The target is a cobalamin-binding protein, or possibly one domain of it, with this sequence: MHIILTDQTGRRVSIPKKVERIVSLVPSLTELVVDLGLRTKIVGITKFCVHPEDLRQSTVIIGGTKNVRIDKIKSLAPDIIIANKEENTLQIVSQLEKIAPVWVTDIANERDNLITIADFGKIFNRQKEAADLVSRISLEQEKLSRIKTRFSSKKVLYLIWKNPYMAAGSGTYIAAMLRLNGFENYCANEMRYPEIDLDDINKNSSPDLIFLSSEPYPFKENDRRELEMLFPSTNVVLVDGEMFSWYGSRALKAISYFHNQAVELGSIQ

The starting binder is a nanobody (VHH) of 115 residues: QVQLVESGGALVQPGGSLRLSCAASGFTVKDYSMRWYRQAPGKEREWVAGMIYFLDTISYEDSVKGRFTISRDDARNTVYLQMNSLKPEDTAVYYCNVVTKEEYWGQGTQVTVSS

Here is the predicted structure of the unmutated complex.
Amino acid sequence: MHIILTDQTGRRVSIPKKVERIVSLVPSLTELVVDLGLRTKIVGITKFCVHPEDLRQSTVIIGGTKNVRIDKIKSLAPDIIIANKEENTLQIVSQLEKIAPVWVTDIANERDNLITIADFGKIFNRQKEAADLVSRISLEQEKLSRIKTRFSSKKVLYLIWKNPYMAAGSGTYIAAMLRLNGFENYCANEMRYPEIDLDDINKNSSPDLIFLSSEPYPFKENDRRELEMLFPSTNVVLVDGEMFSWYGSRALKAISYFHNQAVELGSIQ
Amino acid sequence: QVQLVESGGALVQPGGSLRLSCAASGFTVKDYSMRWYRQAPGKEREWVAGMIYFLDTISYEDSVKGRFTISRDDARNTVYLQMNSLKPEDTAVYYCNVVTKEEYWGQGTQVTVSS
């Protein structure tokens, strides 16, 4: 009836052999579940599950990322609940375990992502689909890795928030995506999402690049121009935050995006 | 329609207190980053305090730390700014702000700190 699997946080989770009713709390993992052919088994998602675009029209919204509706999830009678360590608090996970098995992912880099995909293959009886996706992502990451070793690293300040300014530091998936591209993280010595004082940047060496993410703060062209004025020797670039932060199956699309970005920045031919 | 309506601005003496309110409609405040800004005459609008949804934290501009407190009432869909130990330099129009795919602003409420 059930199998015991260990999630990325070391928790032993009793999974039904046939999962029929999935609640997913994480947008990028919801996209992964769809891409593994399980769209019709998803019974609950967050309001932020924007891929695929029409999923929110046919699926119950169980809240936002930090404010999930426990009562609504219970009424959906899920067989499994999908969560992520960074996105969902231990308190939320503990409450949800009273309803159904909770699978908690912990994805800080590209290797963790491949493990997650393989785990979903086991959980959902999609081992062939998961193995194919892992192989495709691994091949494209290897191709990108060979290109990055041929070009000098540039120091990137990756901004995710304005007022206060906040950056992606070490131990984040974004930092791993920067490293995959051959960039040096300007905030490599700061864990998670440090607050940034722009005046301190001027007192030290400036980054070569500032990446302005499209989410969670919706940086726009005016923001790019403001920072360009403050840092005239720095190239300030608006970037697609989903490509840097959405793990799961979107990682495959992200690699094409990274290659095109490298061409645009003149890092490759 | 996203709408933000600030209230509670008044004339107070230095050292006094005020509580500002921001009534929100068209969205649920607990699901978004809500912020307070202020704009003194002849100055640029400056950030004061914010609830940072994706980190589940609260942050303040240095000059107001320990004096101002941001909070919310989910049942009333309202955000507050409790301002204590007010100084003349706190005189400004105070604006509520929400970050979604875009930024939205209220009309502002005037706070004047004068003896």
């Amino acid at each position: 009836m059930h199998i015991i699997l260990t999630d990325q946080t070391g928790r032993r989770v009793s999974i039904p052999k046939k999962v029929e009713r999935i609640v997913s709390l994480v947008p990028s993992l919801t996209e992964l579940v769809v891409d593994l052919g399980l769209r019709t088994k998803i019974v609950g998602i967050t309001k932020f599950c924007v891929h695929p675009e029409d999923l929110r029209q046919s699926t119950v919204i169980i809240g936002g990322t930090k404010n999930v509706r426990i009562d609504k999830i219970k009424s959906l009678a899920p067989d499994i609940i999908i969560a992520n360590k960074e996105e969902n608090t231990l308190q939320i996970v503990s409450q949800l375990e009273k309803i159904a098995p909770v699978w908690v992912t912990d994805i800080a880099n590209e290797r963790d992502n491949l493990i997650t995909i393989a785990d979903f293959g086991k959980i959902f009886n999609r081992q062939k689909e998961a193995a194919d996706l892992v192989s495709r992502i691994s091949l494209e990451q290897e191709k990108l890795s060979r290109i990055k070793t041929r070009f000098s690293s540039k120091k990137v300040l990756y901004l995710i928030w304005k007022n206060p300014y906040m950056a992606a530091g070490s131990g984040t998936y974004i930092a791993a995506m920067l490293r995959l591209n051959g960039f040096e993280n300007y905030c490599a010595n700061e864990m998670r999402y440090p607050e940034i004082d722009l005046d301190d940047i001027n007192k030290n060496s400036s980054p070569d690049l500032i990446f302005l993410s499209s989410e969670p703060y919706p940086f726009k062209e005016n923001d790019r121009r403001e920072l360009e004025m403050l840092f005239p020797s720095t190239n300030v670039v608006l970037v697609d935050g989903e490509m840097f932060s959405w793990y799961g199956s979107r990682a495959l699309k992200a690699i094409s995006y990274f290659h095109n970005q490298a061409v645009e920045l003149g890092s490759i031919q | 329609q996203v709408q933000l309506v600030e209230s509670g601005g008044a004339l107070v003496q230095p050292g006094g207190s005020l509580r500002l309110s921001c009534a929100a409609s068209g969205f649920t405040v607990k699901d978004y980053s809500m912020r307070w800004y202020r704009q003194a005459p002849g100055k640029e609008r400056e950030w004061v305090a914010g609830m940072i949804y994706f980190l589940d934290t609260i942050s303040y501009e240095d000059s107001v730390k320990g004096r101002f407190t941001i909070s919310r009432d989910d049942a009333r869909n309202t955000v507050y700014l409790q301002m204590n130990s007010l100084k003349p330099e706190d005189t400004a129009v105070y604006y509520c702000n929400v970050v979604t795919k875009e930024e939205y602003w209220g009309q502002g409420t005037q706070v004047t700190v004068s003896s």

The site is formed by target loops, including Lys47 and Phe48, Gly64 to Asn67, Ile160 to Met166, Tyr193 and Glu195, and Pro216 to Lys220. The nanobody meets it with all three complementarity-determining regions (CDRs) and with framework residues Tyr37 and Trp47. Numbering runs sequentially along each chain, without an antibody scheme.

All structures here, and all verdicts on whether binding rises, falls or holds, come from computation rather than measurement. Each variant is built on and compared with the baseline, the best design up to that point.

## F54L + T100F

In the binder, Phe54 of CDR2 lies against target Ile160, Trp161 and Pro216, while Thr100 of CDR3 only grazes target Pro218. With both swapped, the variant is predicted to bind far worse. No reliable pose emerges. Leucine may underfill the hydrophobic patch, or the new phenylalanine may crowd CDR3; the two cannot be separated.

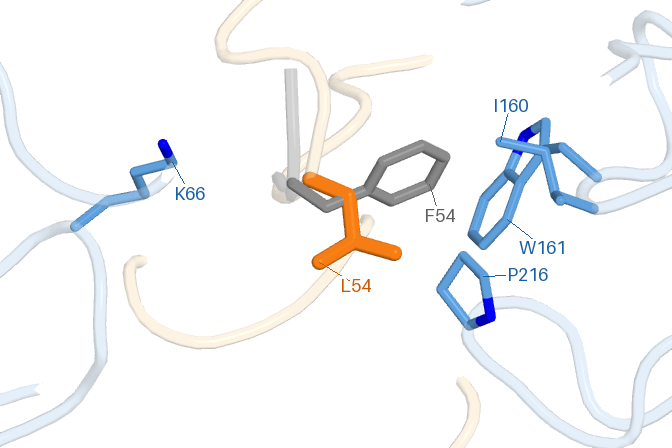
F54L laid onto the baseline pose near Ile160, Trp161 and Pro216, with the old side chain gray, the new one orange and target residues blue. These views use one predicted model apiece and draw its polar contacts as dashes; some don't hold up in repeat predictions, and the text doesn't count them.

## R35I

Arg35 in CDR1 rests on target Trp161 and hydrogen-bonds to the backbone of target Lys162. Predicted binding falls sharply with isoleucine, and the placement of the nanobody becomes uncertain. A short, branched hydrocarbon cannot donate that hydrogen bond and probably lacks the reach to cover the tryptophan.

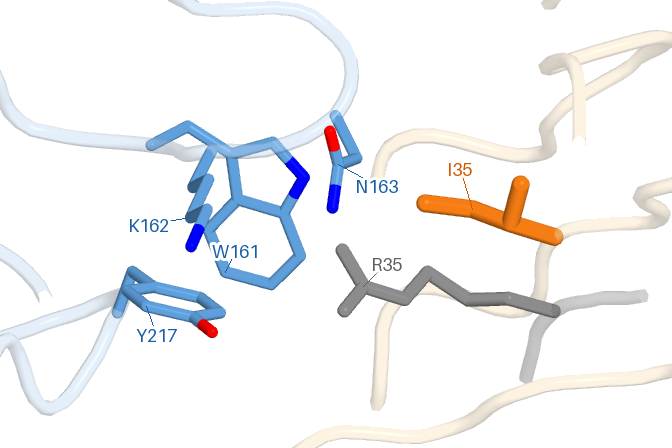
R35I beside target Trp161, Lys162, Asn163 and Tyr217.

## Y53F

Tyr53 in CDR2 contacts target Phe48 and Lys66 and hydrogen-bonds to the backbone at Thr65 and Lys66. Removing its hydroxyl gives a design predicted to bind much worse. Phenylalanine retains only a glancing contact with Lys66. One reading is that a bulky ring suits this polar stretch of backbone only when it can hydrogen-bond there.

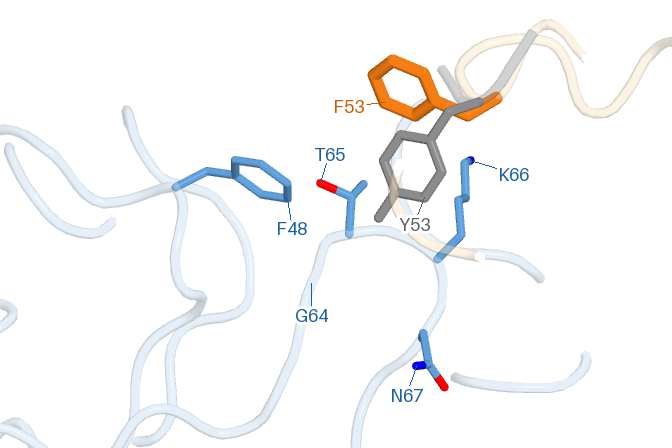
Y53F beside target Phe48 and the Gly64 to Asn67 loop.

## S33V + F54Y

Ser33 in CDR1 sits against target Trp161, which Phe54 also touches, along with Ile160 and Pro216. This pair of swaps is predicted to bind far worse and yields no dependable complex. Both add bulk near Trp161, and tyrosine also brings a hydroxyl to a nonpolar patch. Either swap could be responsible.

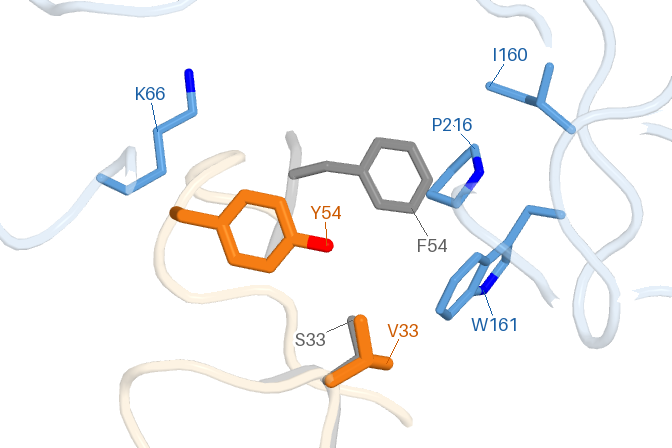
S33V + F54Y laid onto the baseline pose near target Ile160, Trp161 and Pro216.

## Y53I

Here isoleucine replaces Tyr53, the residue that meets target Phe48 and Lys66 and bonds to the Thr65 and Lys66 backbone. The variant is predicted to bind better and becomes the baseline.

Ile53 just brushes Lys66 and Asn67, and binder Asp31 loses its close packing with target Lys47, so the contacts do not explain the gain. The tyrosine's hydrogen bonds appear dispensable after all. Perhaps a compact side chain fits here more easily than a ring with no polar anchor.

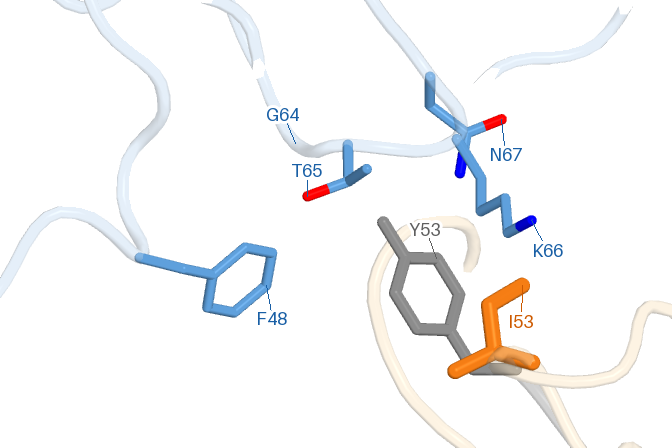
Y53I beside target Phe48, Thr65, Lys66 and Asn67.

## S33R

The small Ser33, next to target Trp161, becomes arginine. The modelled result is much worse binding, with no trustworthy pose. Arginine can stack on tryptophan, but there is probably too little room here, and it adds positive charge near binder Arg35.

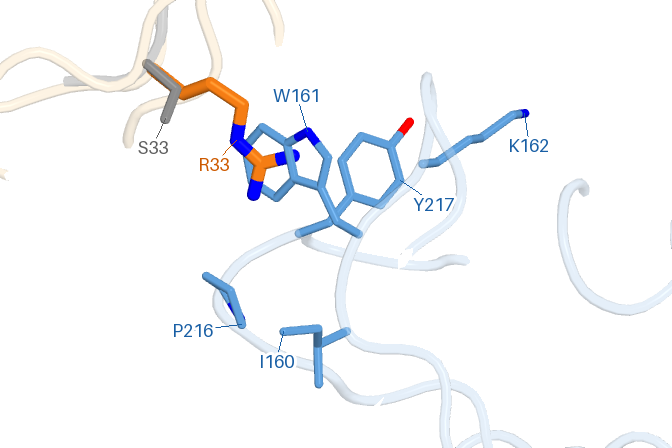
S33R laid onto the baseline pose near target Ile160, Trp161, Lys162 and Tyr217.

## K101I

Lys101 in CDR3 lies near a like charge, target Arg56. With isoleucine in its place, the nanobody is predicted to bind better, and the swap joins Y53I in the baseline. Ile101 makes only faint contact with target Pro218 and Lys220, so relief of charge repulsion is a likelier cause than new packing.

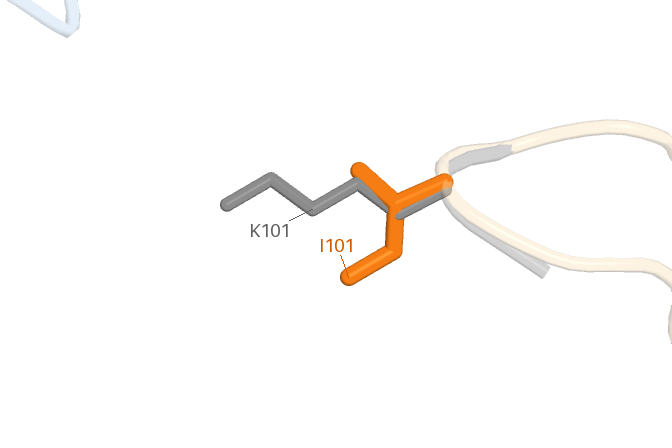
K101I, with no target residue near enough to be drawn.

## K30E + I53Y

Lys30 in CDR1 leans on target Asn67, and Ile53 skims target Lys66. Together, the swaps leave predicted binding about the same, and neither is kept.

Glu30 holds the Asn67 contact and makes a backbone hydrogen bond to it. Tyr53 regains its contacts with Phe48 and Lys66 and its bonds to the target backbone. Since tyrosine ranked below isoleucine earlier, a benefit from Glu30 may be offsetting it, though this variant cannot establish that.

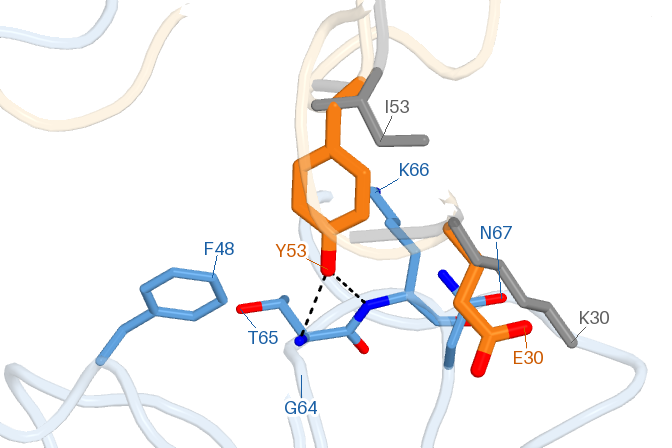
K30E + I53Y beside target Phe48, Thr65, Lys66 and Asn67.

## F54M

Methionine alone replaces Phe54 against target Ile160, Trp161 and Pro216. The design is predicted to bind far worse, and no convincing bound arrangement is found. As methionine is hydrophobic and of similar size, the patch seems to need the flat, rigid shape of the ring.

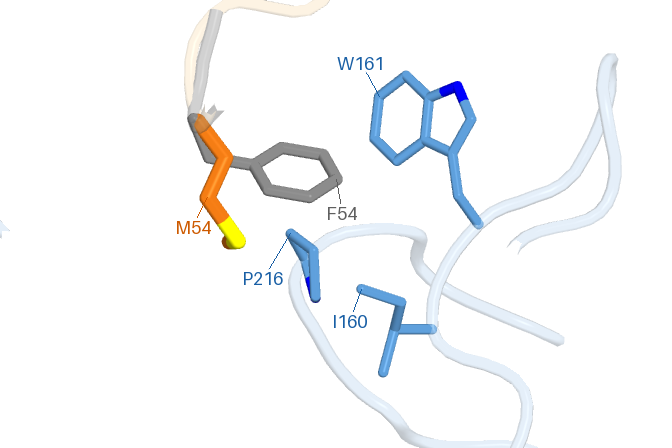
F54M laid onto the baseline pose near target Ile160, Trp161 and Pro216.

## E102F

Glu102 in CDR3 has only marginal contact with target Pro218. Phenylalanine here is predicted to make binding much worse. It finds no lasting partner, and the pose shifts: binder Phe54 loses target Ile160, while binder Val99 and Glu103 lose their packing against target Tyr217. The added bulk or the missing negative charge may unsettle CDR3.

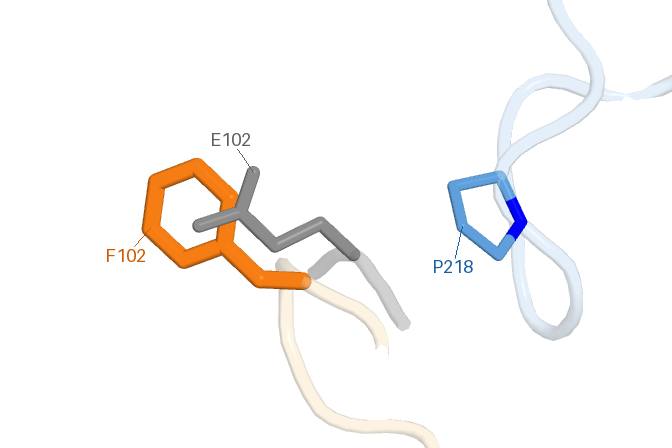
E102F beside target Pro218.

## K30Y

Lys30, lying against target Asn67, becomes tyrosine. Predicted binding is essentially unchanged, and the baseline stands. Tyr30 keeps the contact and makes a backbone hydrogen bond to Asn67, which suggests that this position accepts quite different side chains.

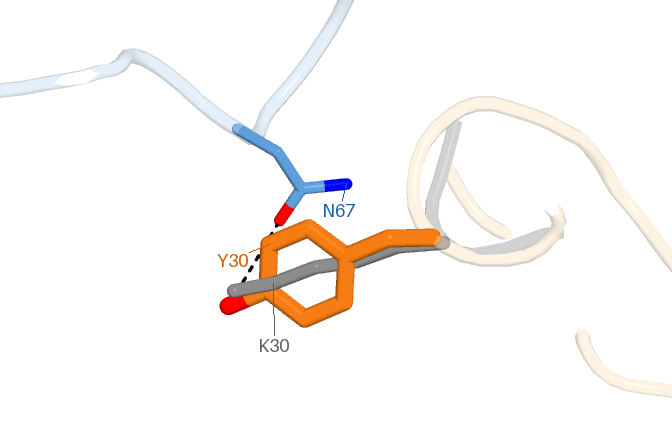
K30Y beside target Asn67.

## T28E + K30E

In CDR1, Thr28 has no persistent target contact and Lys30 touches target Asn67. The double glutamate variant is predicted to bind better, and both swaps are carried forward.

Glu28 forms a salt bridge with target Lys47, and Glu30 both contacts and hydrogen-bonds to Asn67. A more acidic loop plausibly complements a surface bearing Lys47 and Lys66. The salt bridge is an appealing explanation, but neither swap is tested alone.

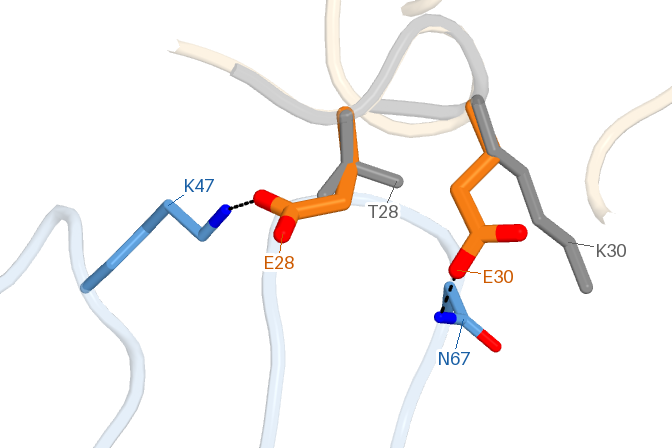
T28E + K30E beside target Lys47 and Asn67.

## I58T + E103D

Ile58 in CDR2 makes no steady contact, whereas Glu103 in CDR3 lies against target Tyr217 and hydrogen-bonds to it. The variant is predicted to bind about as well as the baseline and is not adopted.

Thr58 stays clear of the target, the shorter Asp103 lets go of Tyr217, and binder Leu55 loses target Tyr193. New contacts may compensate: binder Asp31 and Ile101 gain backbone hydrogen bonds to target Thr65 and Lys220, respectively, and binder Ile53 settles against Thr65.

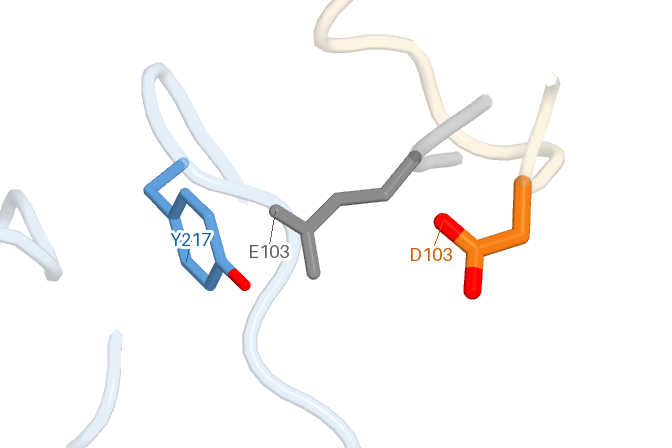
E103D beside target Tyr217.

## D31E + I52D

Asp31 in CDR1 forms a salt bridge with target Lys47, and Ile52 in CDR2 lightly touches target Trp161, Pro164 and Met166. Far worse binding is predicted for this pair, and the nanobody cannot be placed with confidence. Burying an aspartate among nonpolar residues is likely to be costly, but the longer Glu31 could also disturb the fit.

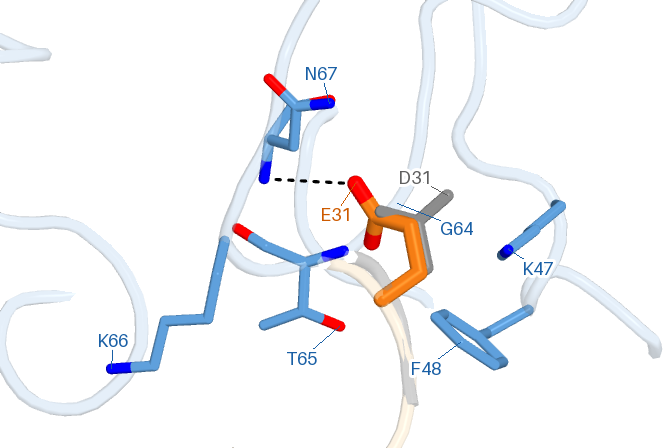
D31E near target Lys47, Phe48 and the Gly64 to Asn67 loop.

## M34V + D56G

Neither Met34 in CDR1 nor Asp56 in CDR2 engages the target consistently. Swapping both makes no real difference to predicted binding, so the baseline is retained. The replacements also stay out of contact, which probably explains the tolerance. The hydrogen bond between binder Glu30 and target Asn67 becomes a backbone one.

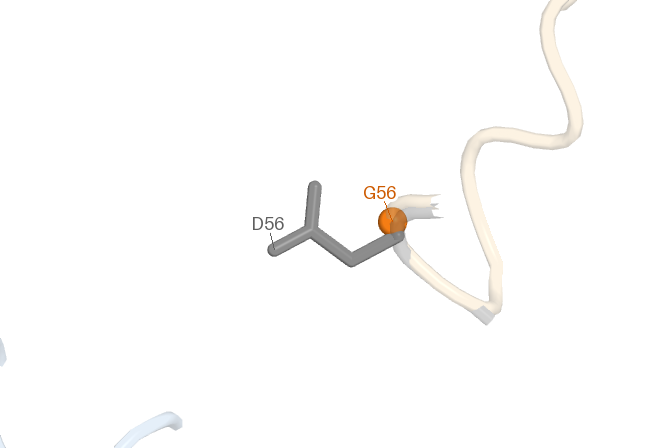
D56G, with no target residue within drawing range.

## E102D

Glu102, at the fringe of target Pro218, is shortened to aspartate. Predicted binding holds level, and the swap is not kept. Asp102 grazes Pro218 and Lys220. Set beside E102F, this suggests that an acid of either length suits the position better than a large hydrophobic ring.

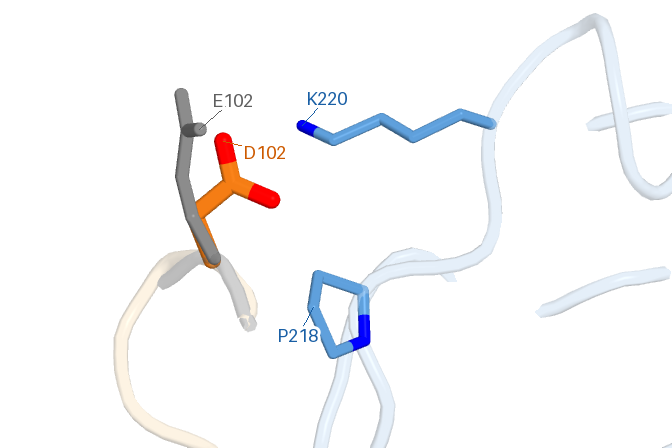
E102D beside target Pro218 and Lys220.

## The resulting design and the needs of the site

The best design carries T28E + K30E + Y53I + K101I. It has a confidently modelled interface and is predicted to bind far better than the starting nanobody: QVQLVESGGALVQPGGSLRLSCAASGFEVEDYSMRWYRQAPGKEREWVAGMIIFLDTISYEDSVKGRFTISRDDARNTVYLQMNSLKPEDTAVYYCNVVTIEEYWGQGTQVTVSS

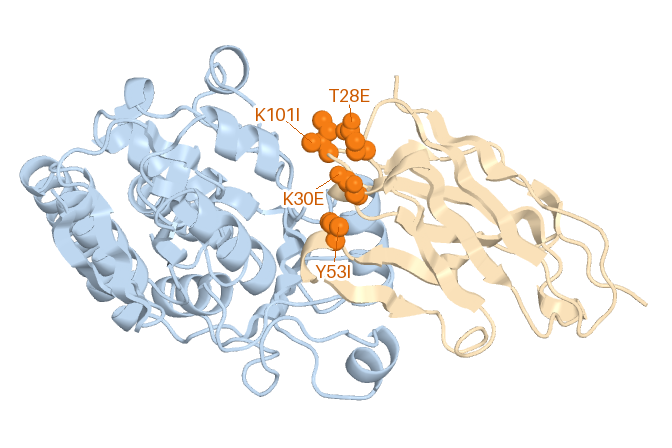
The whole final complex, with the target pale blue, the binder pale orange and side chains that differ from the start as orange spheres.

The predictions favor preserving the binder residues around target Trp161: a small Ser33, Arg35 reaching the Lys162 backbone, and the Phe54 ring against Ile160 and Pro216. Every variant altering one of them is predicted to bind far worse. Other binder residues support the interface but are never varied. Val99 meets Trp161, Tyr217 and Pro218, Leu55 covers Met166 and Tyr193, Tyr32 touches Phe48, and Tyr37 and Trp47 flank Asn163.

The predicted gains lie around this core. They favor an acidic CDR1, with Glu28 and Asp31 paired to target Lys47 and Glu30 at Asn67, although position 30 is permissive. They also favor isoleucine at binder position 53, beside target Lys66, and an uncharged isoleucine in place of lysine at 101. Binder position 102 does well with either acid, while Glu103's bond to Tyr217 appears replaceable.

The predictions argue against a large side chain at binder position 33, a short hydrophobe at 35, a flexible substitute for Phe54, and phenylalanine at 53 or 102. Less certainly, they also discourage a charge at position 52, where the binder faces the target's nonpolar patch.